The binder covers a surface made of a helix, a short strand and the loops on either side of that strand. The target is a peptidase M15A C-terminal domain-containing protein from a Desulfobacterales bacterium, and the binder is a nanobody. All structures and outcomes are computed, and none is measured.

Target sequence: MIKFKDDLIRHEFYRLDKRLMAVIYLIGGFARQEFKKDITITCAYRGDSGTHKDWRAVDMRTRNLSSEEGDKLVAFVNDHIDYGDGKHFVIKDERLPGSSQNWTAPHIHVQVPPRDEVKLRA

Starting nanobody: QVQLQESGGGLVQAGGSLRLSCAASGTISSIIAMGWYRQAPGKERELVAGININGKTNYADSVKSRFTISRDNAKNTVYLQMNSLKPEDTAVYYCAATTSYYGARLYWGQGTQVTVSS

Predicted starting complex, target first:
Amino acid sequence: MIKFKDDLIRHEFYRLDKRLMAVIYLIGGFARQEFKKDITITCAYRGDSGTHKDWRAVDMRTRNLSSEEGDKLVAFVNDHIDYGDGKHFVIKDERLPGSSQNWTAPHIHVQVPPRDEVKLRA
Amino acid sequence: QVQLQESGGGLVQAGGSLRLSCAASGTISSIIAMGWYRQAPGKERELVAGININGKTNYADSVKSRFTISRDNAKNTVYLQMNSLKPEDTAVYYCAATTSYYGARLYWGQGTQVTVSS
Repeated sequence: MIKFKDDLIRHEFYRLDKRLMAVIYLIGGFARQEFKKDITITCAYRGDSGTHKDWRAVDMRTRNLSSEEGDKLVAFVNDHIDYGDGKHFVIKDERLPGSSQNWTAPHIHVQVPPRDEVKLRA
Repeated sequence: QVQLQESGGGLVQAGGSLRLSCAASGTISSIIAMGWYRQAPGKERELVAGININGKTNYADSVKSRFTISRDNAKNTVYLQMNSLKPEDTAVYYCAATTSYYGARLYWGQGTQVTVSS
């Protein structure tokens, strides 16, 4: 269901924002049910990205997905889970060079919003 | 909201050249990158080349130096010049475009067949 590129990423997974972990498990379940395929996480923490640096994003491998499977996965998540700020999406489709600043390979970027410190006062 | 129309595919002898074109229409102001993927029979789909709005290019290692991606911003069209074609370049070539605003998604063309014979 969910696989990791290497042991470092596997260990980093448990430090992720728990909302993000829930989304990742939903994606893994969808891919297994609809495509009979596993999802591989290729990046979790990264110091040069605000969302990855804050433990709120992962990159997922796409080269094992057909173009249609990738499109269905993006639609499944973004149509059913709202990022919540009226501006961003939970999935950013980064399968093309230049779709993100530090792009190195085709992937799908999955993210959740920052936790609001105002909520902590309640 | 973005539509992609490909042209230029066909049959060519090994060592020959083809030029693929992809014209974008619709809500094109949100496009931040365009490029080409290909899928050969029995193989996984692979990225061939991409170009962003600033003109920065990227190529798969297997096509580097033989293929050149370029764009005409006035026409919202990207081109893939394919030189020194080999039988292993045979595939369906798909144009793709990525948006950053209103959808953060990938749009695909219909695909065009490129066949390179010995």

Numbering is sequential along each chain and follows no antibody scheme. Initially, binder R45 and W108 meet the target helix, CDR3 runs beside the strand at target D93, and framework and CDR residues surround the target loop from R95 to S99. Each mutant is built on and compared with the baseline, the best design so far.

The model suggests that G to L at position 50 leaves affinity far lower than before. This CDR2 glycine only grazes target P97, and the mutant cannot be placed reliably, perhaps because leucine has too little room.

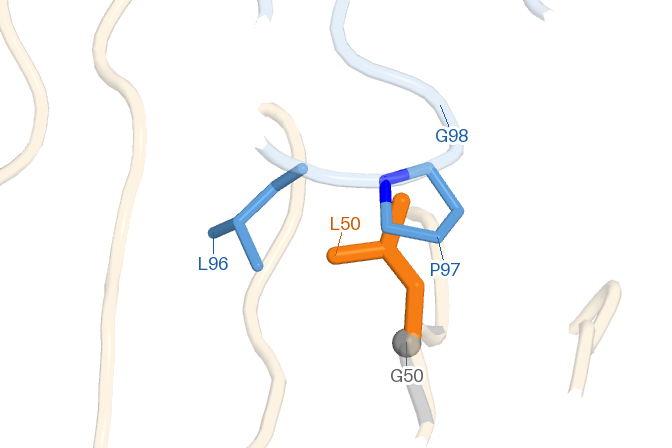
G to L at position 50 is overlaid on the baseline pose, with the old residue gray, the new one orange and target L96, P97 and G98 blue. Only one of the repeated predictions is pictured each time, with dashes for its possible hydrogen bonds; some don't hold up in repeat predictions, and the text doesn't count them.

With N to D at position 58, predicted engagement of the target intensifies, and this mutant becomes the baseline. Both CDR2 side chains rest against target P97, while binder A33 loses contact with target G98. The swap adds negative charge at nearly constant size, but the contacts do not explain the gain.

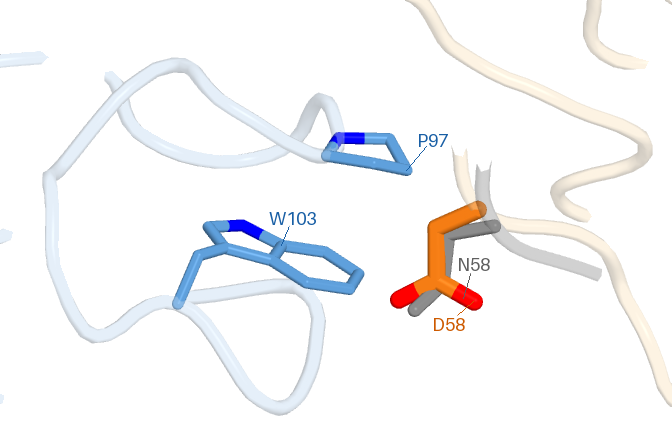
N to D at position 58 is shown with target P97 and W103.

With N to Y at position 52 and T to D at position 98, the modelled grip loosens sharply. Baseline N52 in CDR2 touches target G98, and T98 in CDR3 touches target S99, but the mutant has no dependable pose. Either aromatic bulk or new charge could be responsible.

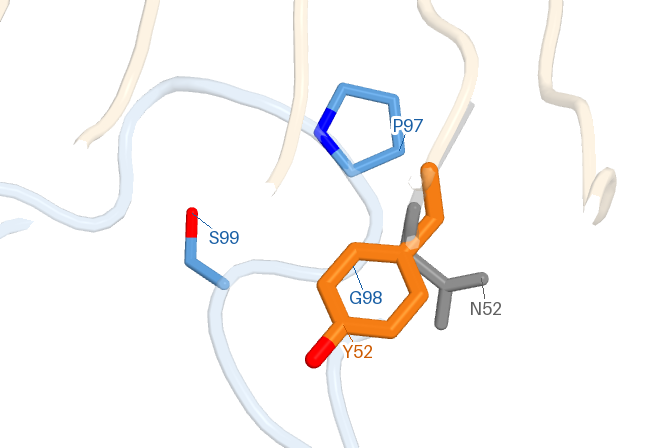
N to Y at position 52 is shown with target P97, G98 and S99.

In silico, L to K at position 106 should greatly lower affinity. This CDR3 leucine lies against target D93, R95 and L96 and makes a backbone hydrogen bond to D93. Lysine yields no convincing complex, suggesting that nonpolar packing matters more here than a possible charge pair with the aspartate.

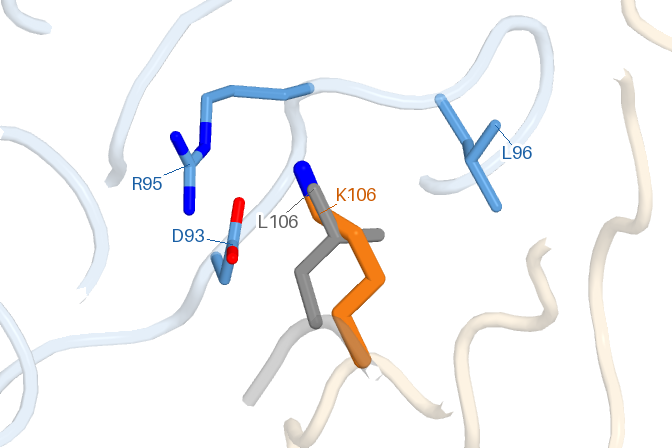
L to K at position 106 is shown with target D93, R95 and L96.

The predicted affinity conferred by D to Y at position 58 trails that of the baseline. Tyrosine keeps the contact with target P97 and reaches target W103, but binder A104 loses its backbone hydrogen bond with target D93. The added packing may come at the expense of that pairing.

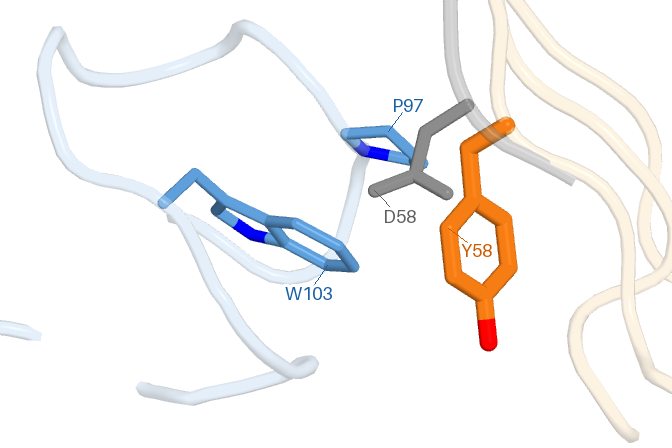
D to Y at position 58 is shown with target P97 and W103.

Carrying A to P at position 97 and L to W at position 106, the modelled complex appears much less stable than the baseline. Binder A97 originally brushes target L96, against which binder L106 also packs, and no reliable pose remains after the swaps. Proline may distort the base of CDR3, or tryptophan may overfill the leucine's space.

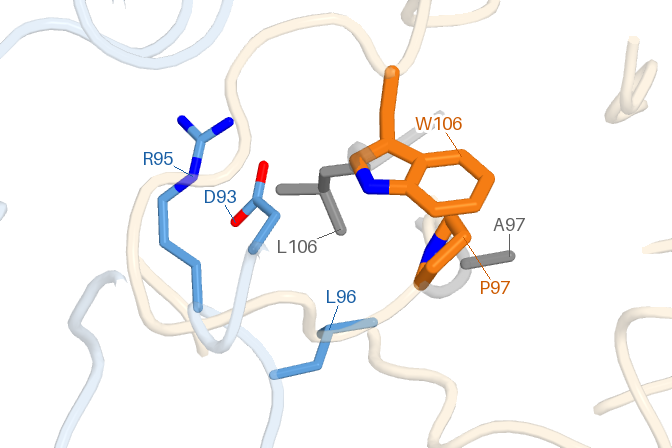
A to P at position 97 and L to W at position 106 are overlaid on the baseline pose beside target D93, R95 and L96.

The model suggests that T to S at position 98 leaves affinity about where it was, and the swap is not kept. Contact shifts from target S99 to target L96, and threonine's methyl group seems dispensable.

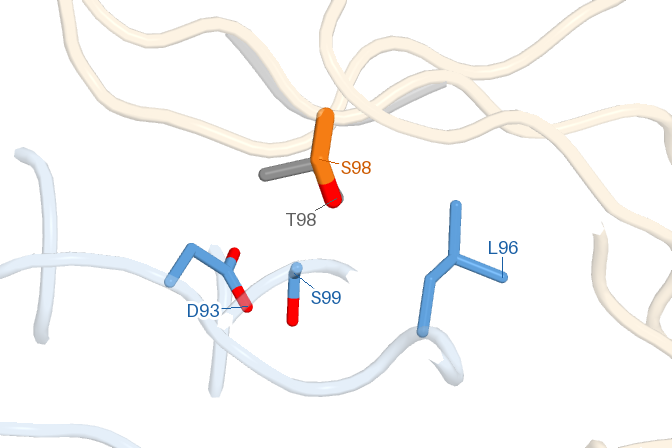
T to S at position 98 is shown with target D93, L96 and S99.

With N to H at position 52 and G to L at position 103, computed engagement wanes steeply. Baseline N52 meets target G98, and G103 in CDR3 makes a backbone hydrogen bond to target N78. The mutant's placement is uncertain. Crowding at either site or lost glycine flexibility could account for the decline.

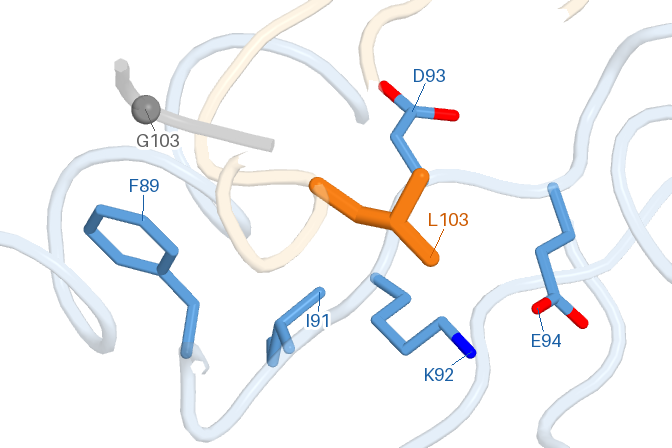
G to L at position 103 is overlaid on the baseline pose beside target F89 and I91 through E94.

With S to R at position 100, the predicted grip neither tightens nor loosens appreciably, and serine stays. Neither residue contacts the target consistently, which probably explains why this CDR3 site accepts a long, charged side chain.

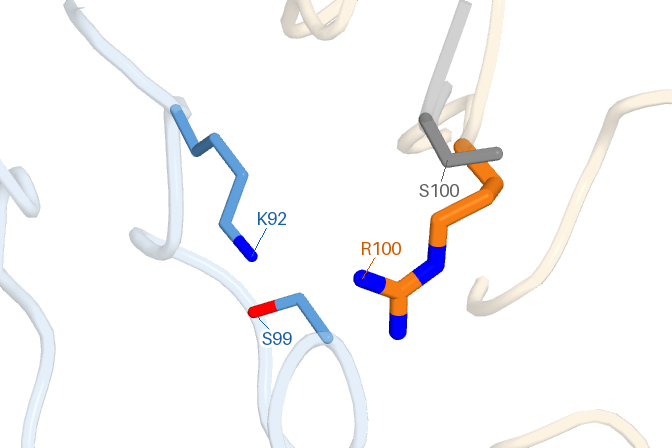
S to R at position 100 is shown with target K92 and S99.

In silico, G to S at position 50 should scarcely alter affinity, and the baseline stands. Serine sits more fully against target P97, and binder A33 gains contacts with target L96 and G98. However, binder L47 parts from target W103, and binder A96 from target L96. A small residue apparently fits where leucine does not, with gains and losses balancing.

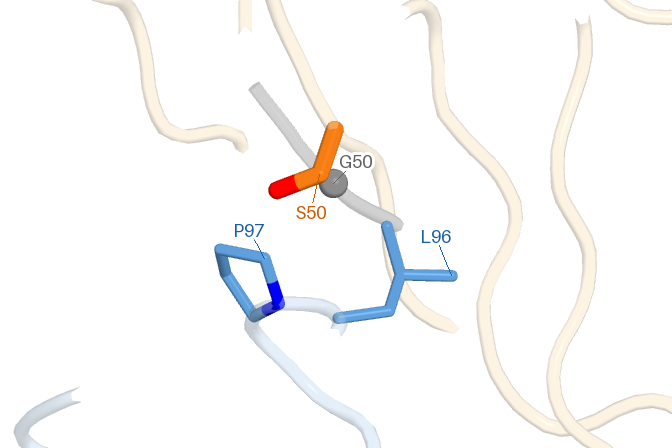
G to S at position 50 is shown with target L96 and P97.

The expected affinity conferred by T to P at position 98 falls below that of the baseline. Proline gives up target S99 and only skims target L96. The backbone hydrogen bond with target D93 passes from binder A104 to G103, while binder Y102 reaches target K87 and H88. Proline's rigidity may push CDR3 into a less favorable register.

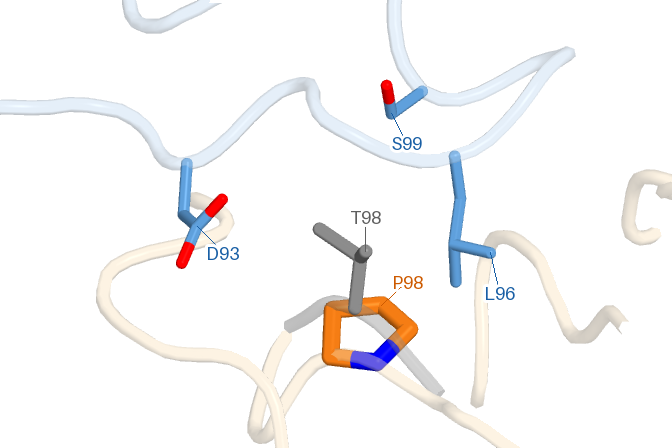
T to P at position 98 is shown with target D93, L96 and S99.

Carrying N to L at position 52, the computed complex appears less stable than the baseline. Leucine touches target P97 as well as G98, and binder Y102 gains target K87, but binder I32 and T98 both lose target S99. A nonpolar residue here may disturb how the target loop is seated.

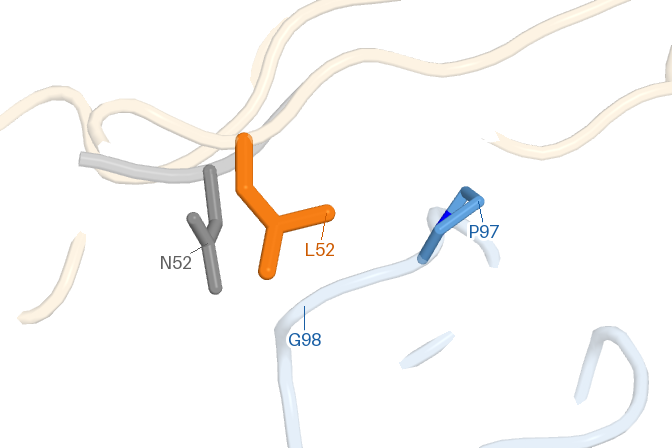
N to L at position 52 is shown with target P97 and G98.

The model suggests that Y to V at position 102 leaves affinity essentially unchanged, and valine is not adopted. This CDR3 tyrosine only grazes target F89 and valine makes no lasting contact, so the ring seems to contribute little.

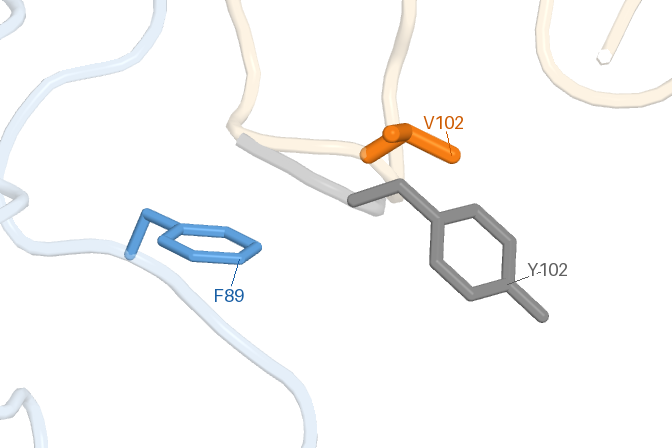
Y to V at position 102 is shown with target F89.

With A to W at position 104, predicted engagement strengthens, and the swap joins D58 in the baseline. Both CDR3 residues lie against target K92 and pair backbone to backbone with target D93. The partners are unchanged, but the broad indole plausibly covers more of the lysine's aliphatic chain.

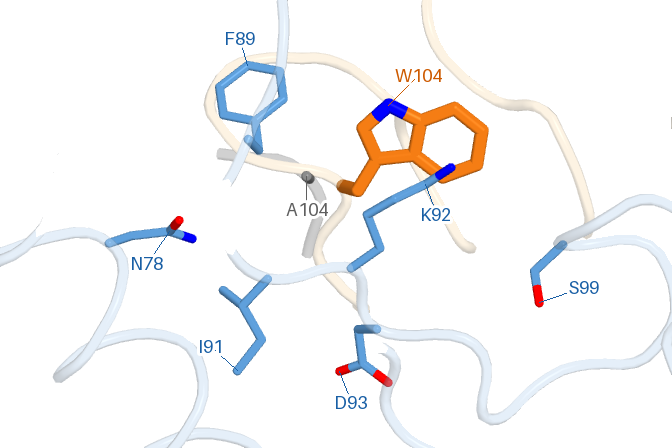
A to W at position 104 is shown with target F89, K92, D93 and nearby residues.

With N to K at position 52, the modelled grip loosens. Like leucine, lysine adds target P97 to the existing G98 contact without benefit. The contacts do not explain the loss, though both results suggest that a compact, neutral amide suits this loop better.

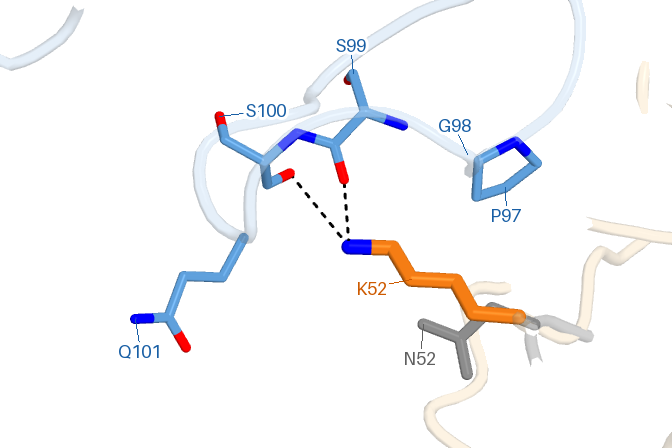
N to K at position 52 is shown with target P97 through Q101.

In silico, Y to S at position 101 together with Y to F at position 102 should raise affinity, and both CDR3 swaps enter the baseline. Binder Y101 has no persistent contact, whereas serine brushes target F89. Binder F102 keeps a faint contact with target F89 but drops one with N78, and binder A33 gains target S99. The trimmed loop may settle more easily, but neither swap can be credited alone.

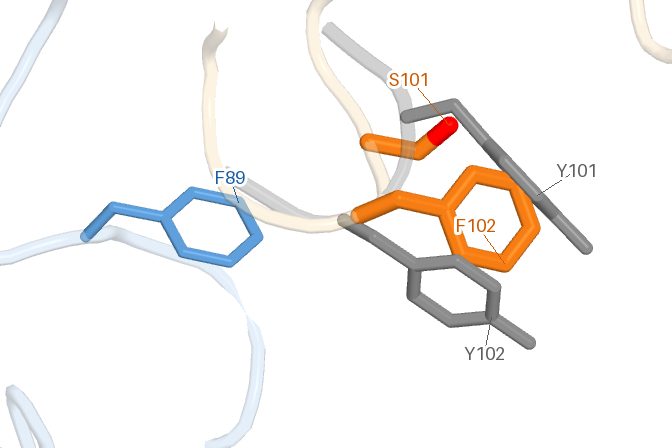
Y to S at position 101 and Y to F at position 102 are shown with target F89.

The predicted affinity conferred by G to P at position 35 and S to V at position 101 lags far behind the baseline. Binder G35 in CDR1 lightly touches target L96, as binder S101 does target F89, and the mutant finds no credible pose. Proline may strain the nanobody's own strand, although valine's part cannot be separated.

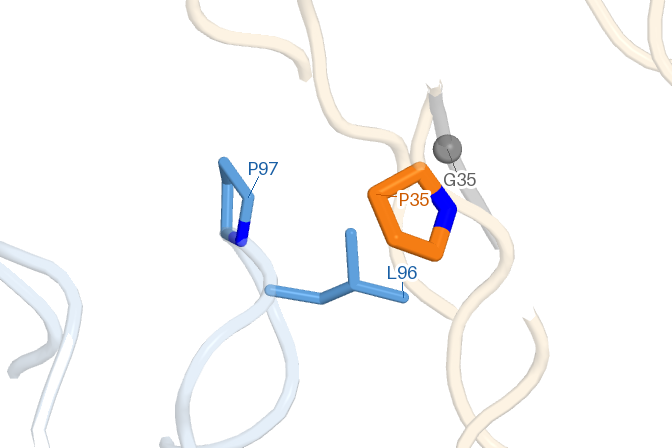
G to P at position 35 is overlaid on the baseline pose beside target L96 and P97.

The best design carries D58, S101, F102 and W104. It is predicted to bind far better than the starting nanobody, with moderate confidence in the modelled interface.

Final nanobody: QVQLQESGGGLVQAGGSLRLSCAASGTISSIIAMGWYRQAPGKERELVAGININGKTDYADSVKSRFTISRDNAKNTVYLQMNSLKPEDTAVYYCAATTSSFGWRLYWGQGTQVTVSS

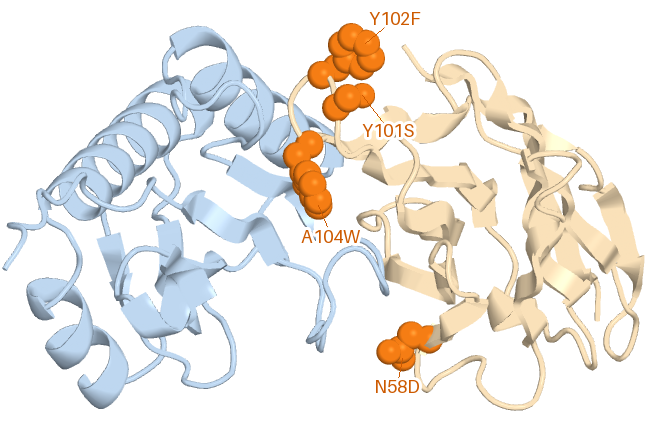
The final complex is shown with the target pale blue, the binder pale orange and the side chains that differ from the start as orange spheres.

The predictions favor a binder that cradles the target's R95 to S99 loop and pairs with the preceding strand. Binder Y37, L47, A96 and L106 supply largely nonpolar packing around target L96 and P97, with Y37 also hydrogen bonding to the backbone of target R95. Around them, compact polar residues do best: asparagine at 52, aspartate at 58, and threonine or serine at 98. Position 50 suits glycine or serine. Tryptophan is favored at 104, where it finally covers target F89 and K92 and keeps the backbone bond to target D93. Binder G103 and W108 hold the helix through hydrogen bonds to target N78 and D71, respectively.

Binder positions 100 and 102 tolerate change, and S101 with F102 is favored as a pair. The predictions argue against leucine at 50, leucine or lysine at 52, tyrosine at 58, proline at 98 and lysine at 106. Prolines at 35 and 97, aromatic residues at 52 and 106, and leucine at 103 are also suspect, though they appear only in paired swaps.